# Substitutions in a minibinder against an Amycolatopsis DUF3024 protein

The starting design is a helical minibinder of 65 residues, and it finds no well-defined position on its target, a DUF3024 domain-containing protein from Amycolatopsis. Every structure and binding effect described here is predicted by computation, not measured.

Target sequence: MSPIPELQQRQIDRWCERRVPAGQRGEYSVMSRWRGRIVTLVERRAAWASGGAAERPFAQLRYGLDEMWSLYYLADAGRWRPYPRSVPEISPVPLLDDLDRGAETGYFFQWLSPC

Starting binder: PFEAFAKNYPGLPRSDALAFYKYYLYVEGKPVSDEEGEEALRIIAQIAKEYPAEQRKFLAFIRAQ

Predicted complex (target, then binder):
């Protein structure tokens, strides 16, 4: 089994840590959930009382046997699909940049805004 | 169609250009099976290693859509 390179794992974890504005870390966070060659990125809202949704997966990075990273989004049917504005990359960094560029596209983040 | 698409990648083997085309159709929601889409993605990953300029060109194309 080829494990994920430590540097690349840290790049993904650091990206998650940096996606939370200072002063909001107790209420909102982005977390990584590692399982083998797959990391699921999850936005987490503070659940008040037991009835609230605590976590929502919004993206997945997959490290293939070919040592290439691919970015997936969660489609409406609950299925992971490749993000259409990305291609496989040697490093996770360009895909994390794609997540930042994709924030307004509706593929990844569902911002709960007061309307 | 594919022939017009492939002319944008004249230095690329036809099978690799087809992988780009199938991937584009797949991510656009056209009737491409999950198996075909995943296969195209695997081929595209190999294209990055051998034809990085062509993959950057393809990336620019799909970003512009």
């Amino acid at each position: 089994m080829s494990p994920i390179p430590e540097l690349q794992q840290r790049q993904i974890d650091r990206w998650c840590e940096r996606r939370v504005p200072a002063g909001q870390r107790g209420e909102y966070s982005v977390m990584s959930r590692w399982r083998g060659r797959i990391v699921t990125l999850v936005e987490r809202r503070a659940a008040w009382a037991s009835g609230g949704a605590a976590e929502r997966p919004f993206a997945q990075l997959r490290y293939g046997l070919d040592e290439m990273w691919s970015l997936y989004y969660l489609a409406d049917a609950g299925r992971w699909r490749p993000y259409p504005r990305s291609v496989p990359e040697i490093s996770p960094v360009p895909l994390l940049d794609d997540l930042d560029r994709g924030a307004e596209t509706g593929y990844f983040f569902q911002w709960l805004s007061p309307c | 169609p594919f022939e017009a698409f492939a002319k944008n990648y004249p230095g690329l083997p036809r099978s690799d250009a087809l992988a780009f085309y199938k991937y584009y159709l797949y991510v656009e929601g056209k009737p491409v099976s999950d198996e075909e889409g995943e296969e195209a993605l695997r081929i595209i990953a190999q294209i990055a290693k051998e034809y990085p300029a062509e993959q950057r060109k393809f990336l620019a194309f799909i970003r512009a859509q």

Substitutions are always in the binder. Each variant is built on, and compared with, the best design so far, called the parent sequence.

Variant 1. The K22A, G37I, Q55Y variant's affinity is estimated to be far higher than that of the starting design. The binder now settles in place. In helix 3, I37 lies against target P82. In helix 4, Y55 rests on target V87 and hydrogen-bonds to target E89 and the backbone of P88. A22, in helix 2, makes no lasting contact. The new nonpolar surface plausibly suits this proline-rich stretch, though no single substitution can be credited. All three carry forward.

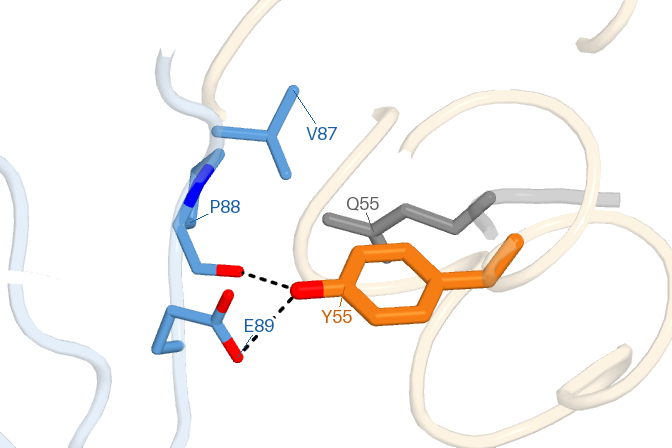
Q55Y beside target V87, P88 and E89, with the old side chain gray, the new one orange and target residues blue. Throughout, dashed lines are the polar contacts of just the one model drawn; the text counts only contacts that most of the models share.

Variant 2. With Y26I, L41F and I62V installed, the design is predicted to be a much inferior binder. It loses its defined placement. In the parent sequence, Y26 of helix 2 covers target P82 and P84 and hydrogen-bonds to the P82 backbone, L41 of helix 3 meets target P82 and P88, and I62 of helix 4 leans on target R85. The missing hydroxyl, the bulkier ring or the shortened side chain could each be responsible.

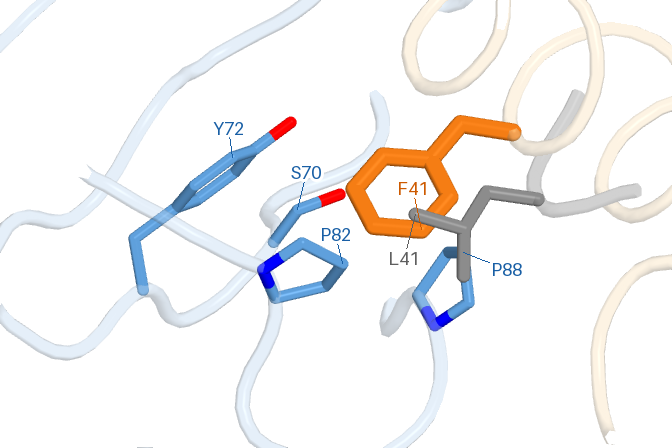
L41F with target S70, Y72, P82 and P88.

Variant 3. Entry note: the V27I, F58L, R63K variant is computed to bind far less tightly than the parent sequence. I27 still touches target P84, and L58 still touches target V87. In helix 4, R63 forms salt bridges with target E89 and D98, whereas K63 keeps only D98; both sit near the like charge of target R101. Binder I62 gains target V87, while L59 loses it and Y23 loses target P84. Lysine may span the acids less well than arginine's broad guanidinium, but its effect is not isolated.

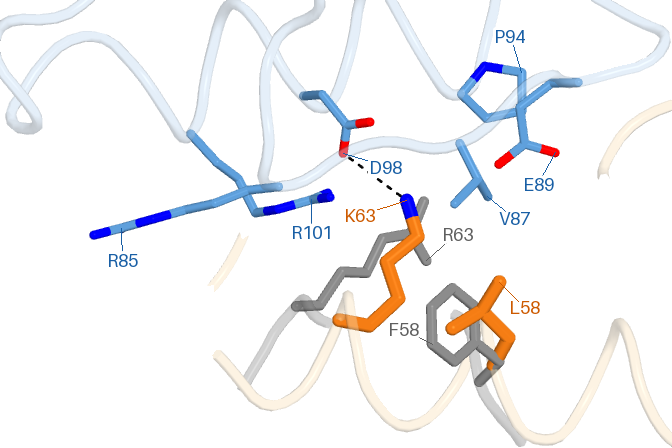
R63K and F58L with target R85, V87, E89, P94, D98 and R101.

Variant 4. Should R63A be made, recognition of the target is expected to deteriorate sharply. Alanine cannot pair with target E89 or D98, and no reliable pose remains. This lone substitution suggests that arginine's salt bridges outweigh any repulsion from target R101.

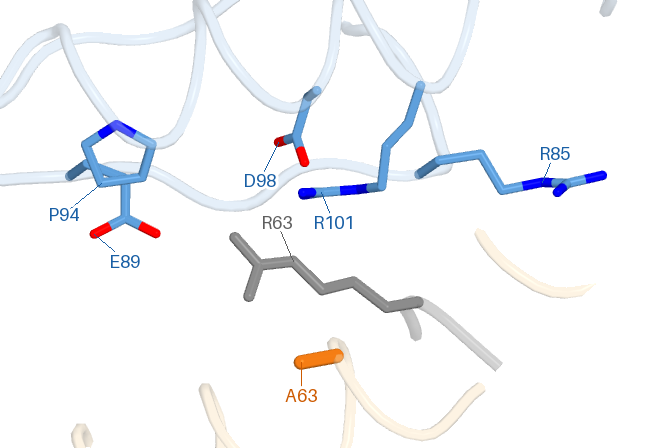
R63A with target R85, E89, P94, D98 and R101.

Variant 5. The model says Y26F, L59F and I62V together greatly weaken the interface. The binder's position becomes uncertain. F26 keeps a ring but lacks the hydroxyl for bonding to the backbone of target P82. F59 adds bulk where leucine meets target V87, and V62 offers less reach toward target R85. Their contributions cannot be separated.

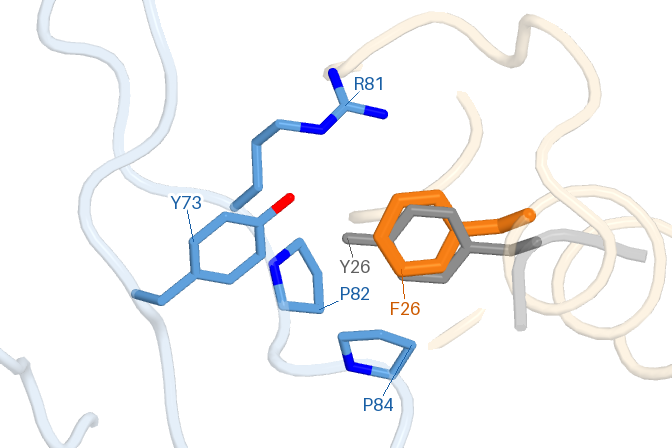
Y26F with target Y73, R81, P82 and P84.

Variant 6. In predicted binding, I62L makes the binder far inferior to the parent sequence. Isoleucine's contact with target R85 gives way to an unresolved pose. The two side chains match in size and hydrophobicity, so branching may matter, although the contacts do not explain so large a loss.

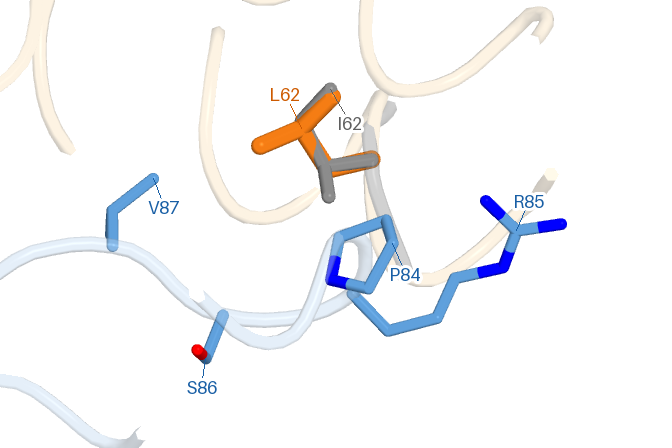
I62L with target P84, R85, S86 and V87.

Variant 7. The Y23L, Y26V, A48I variant's affinity is estimated to be far below that of the parent sequence. No clear docking survives. Y23, in helix 2, normally hydrogen-bonds to the backbone of target Y83 and S86 and lies against P84 and V87. Aliphatic side chains at 23 and 26 cannot supply the tyrosines' hydrogen bonds, which is a likely cost. A48 of helix 3 only grazes target M68, and the effect of enlarging it is unknown.

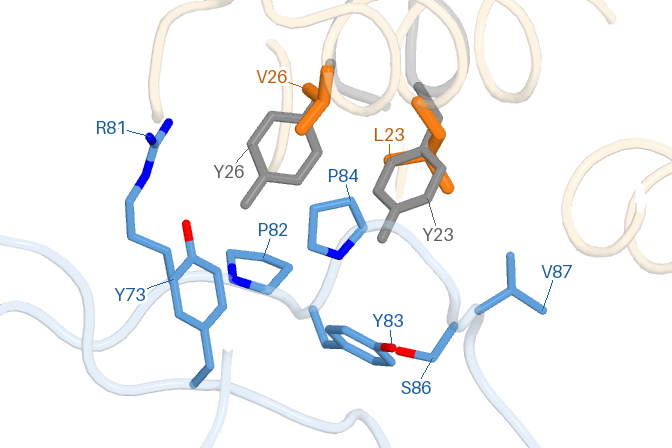
Y23L and Y26V, laid onto the earlier design's pose, with target Y73, R81, P82, Y83, P84, S86 and V87.

Variant 8. With Y26F, L59F and Q65E installed, the design is predicted to be a far poorer binder. Again it has no settled position. Terminal Q65 only brushes target R85 in the parent sequence, and offering that arginine an acid does not rescue the combination. Y26F and L59F recur from variant 5, this time with I62 intact, casting suspicion on the pair without singling out either.

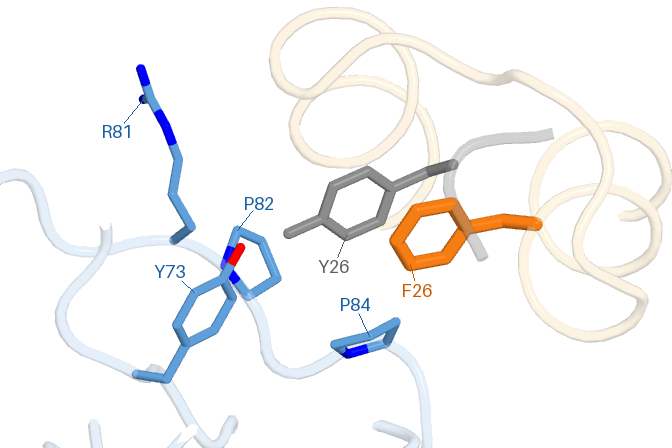
Y26F with target Y73, R81, P82 and P84.

Variant 9. Entry note: the A45Y variant is modelled as binding much less tightly than the parent sequence. The methyl of A45, in helix 3, fits against target M68 and P88. With tyrosine there the pose is lost, probably because the space is too small for a ring.

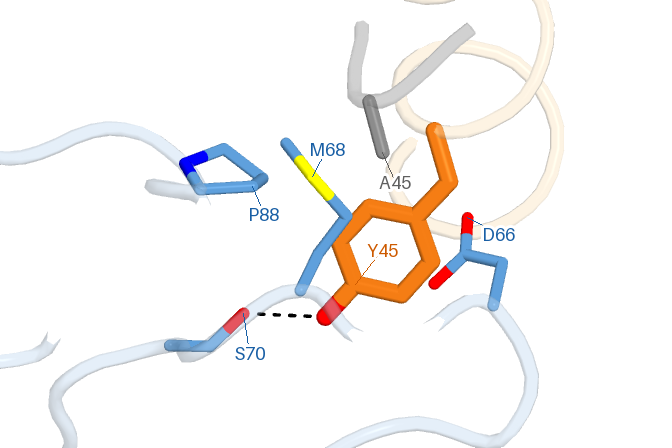
A45Y with target D66, M68, S70 and P88.

Variant 10. Should Y55D be made, predicted recognition of the target deteriorates severely. The binder no longer docks reliably. Aspartate lacks the ring that covers target V87, is probably too short for tyrosine's hydrogen bonds to target P88 and E89, and may be repelled by E89.

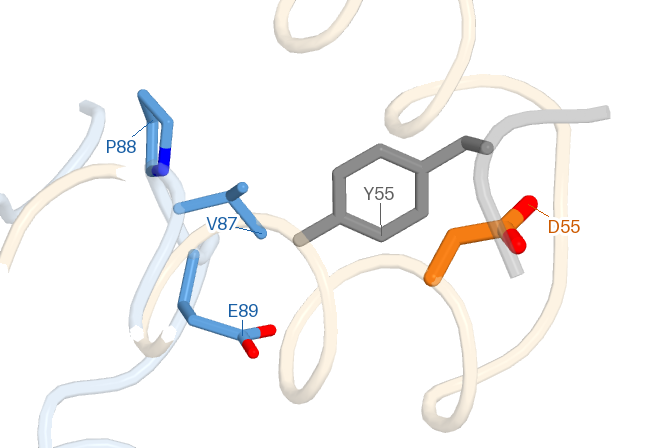
Y55D, laid onto the earlier design's pose, with target V87, P88 and E89.

Variant 11. The model says L59A strengthens the interface. Leucine in helix 4 presses on target V87, while alanine hardly reaches it. Binder I62 now meets V87, and R63 adds close packing against target D98, although Y23 loses its packing on target P84 and V87. The smaller side chain may let helix 4 seat more comfortably. L59A carries forward into the new parent sequence.

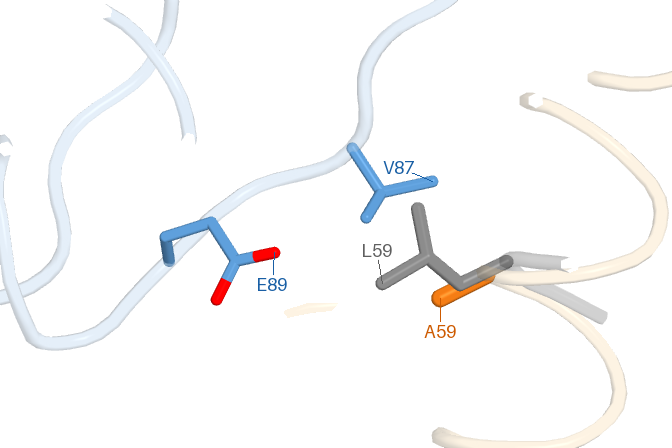
L59A with target V87 and E89.

Variant 12. In binding the target, V32L is predicted to leave the binder on par with the parent sequence. Either side chain at this loop position only skims target R81, which probably explains the tolerance. Binder Y23 regains contact with target P84 without evident benefit, and V32 stays.

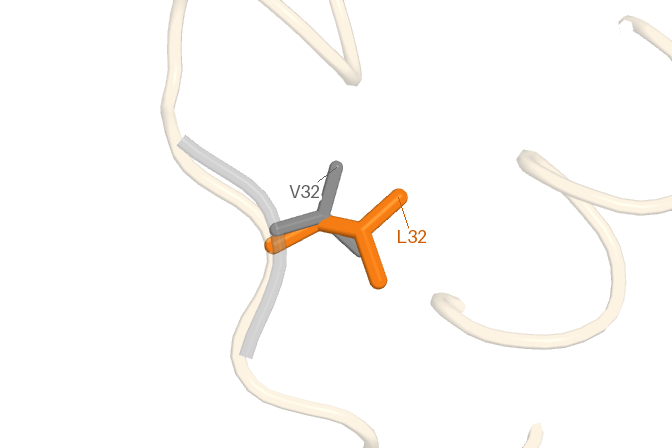
V32L, with no target residue close enough to be drawn.

Variant 13. The A45D variant's affinity is estimated to be much lower than that of the parent sequence. Alanine's fit against target M68 and P88 disappears along with the pose. Aspartate would put a charge against nonpolar side chains. Taken with A45Y, this suggests a site that needs something both small and nonpolar.

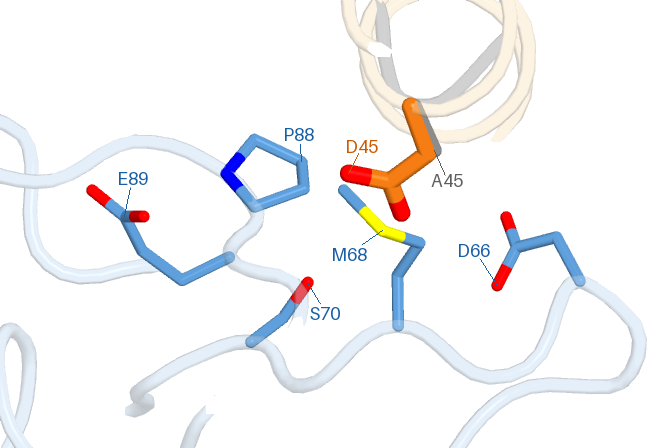
A45D, laid onto the earlier design's pose, with target D66, M68, S70, P88 and E89.

Variant 14. With V27D, L41R and Y55Q installed, the design is expected to be a greatly inferior binder. Its placement is undetermined. Charges replace V27 against target P84 and L41 against target P82 and P88, while glutamine removes the ring from target V87. Each change plausibly spoils a hydrophobic contact, but their shares are unknown.

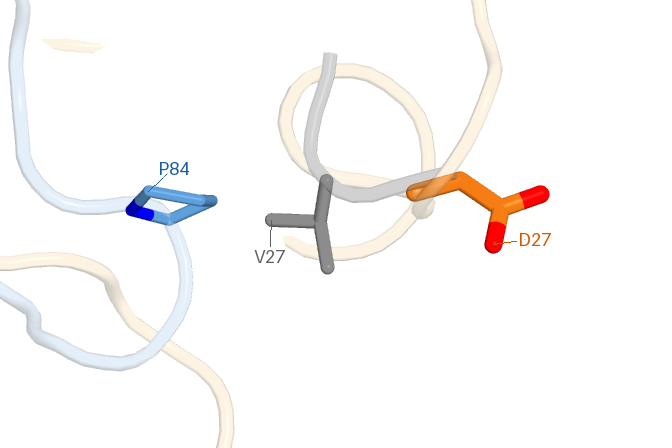
V27D, laid onto the earlier design's pose, with target P84.

Variant 15. Entry note: the Y23P, E38R, R63H variant is predicted to bind far more weakly than the parent sequence. No dependable pose emerges. Proline removes Y23's hydrogen bonds to the target backbone and may distort helix 2. E38R replaces a helix 3 glutamate that touches and hydrogen-bonds to target Y72. Histidine, shorter than arginine and mostly neutral, is a poor partner for target E89 and D98. Any of these could contribute.

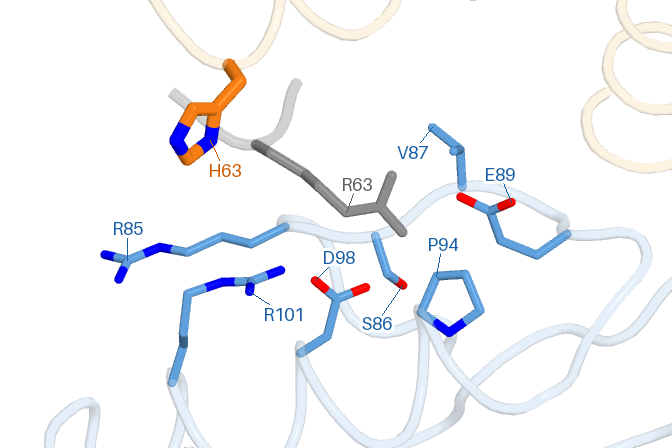
R63H, laid onto the earlier design's pose, with target R85, S86, V87, E89, P94, D98 and R101.

Variant 16. Should R63I be made, recognition of the target is predicted to deteriorate. The loss is clear but milder than with the other changes at 63, and a pose persists. Isoleucine gives up the salt bridges to target E89 and D98 and only grazes target R85. Binder A59 closes on target V87, while A45 loses target P88. Losing the charge pairing is again the likely cost, though the contacts do not show why isoleucine suffers less.

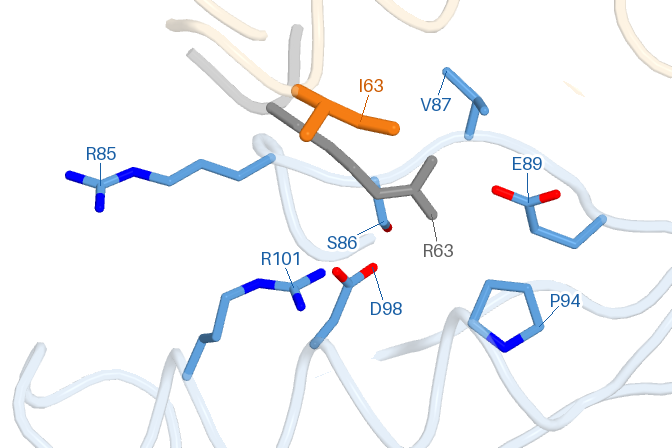
R63I with target R85, S86, V87, E89, P94, D98 and R101.

The best design overall is variant 11, carrying K22A, G37I, Q55Y and L59A. It has a well-defined modelled interface and is predicted to bind far better than the starting design.

Final binder: PFEAFAKNYPGLPRSDALAFYAYYLYVEGKPVSDEEIEEALRIIAQIAKEYPAEYRKFAAFIRAQ

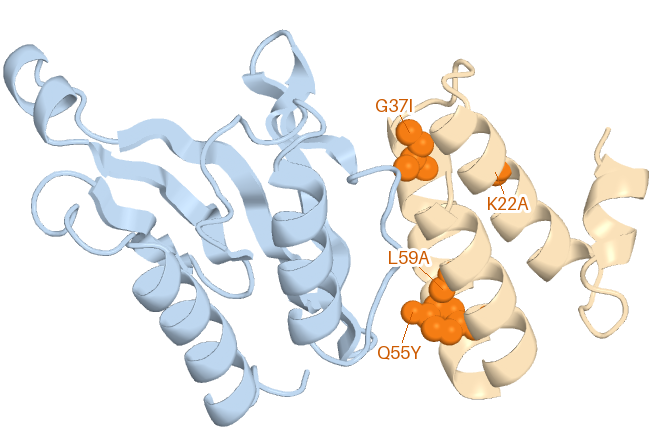
The whole final complex, with the target pale blue, the binder pale orange and side chains that differ from the start as orange spheres.

The predictions favor a binder that covers the target's P82 to P88 stretch with nonpolar side chains and hydrogen-bonds to its backbone. Binder Y23, Y26 and Y55 supply those bonds, while V27, I37, L41, I44, F58 and I62 cover the target's prolines and V87. Single substitutions most directly support tyrosine at 55, isoleucine at 62, alanine at 45 and 59, and arginine at 63, facing target E89 and D98.

Around this core, binder D34 pairs with target R79 and R81, E38 bonds to target Y72, and K49 reaches target M68 and the D66 backbone, though none is tested alone. The predictions argue against bulk or charge at 45, an acid at 55, leucine at 62 and loss of arginine at 63. Combined changes also counsel against replacing the helix 2 tyrosines or putting charges against the target's prolines.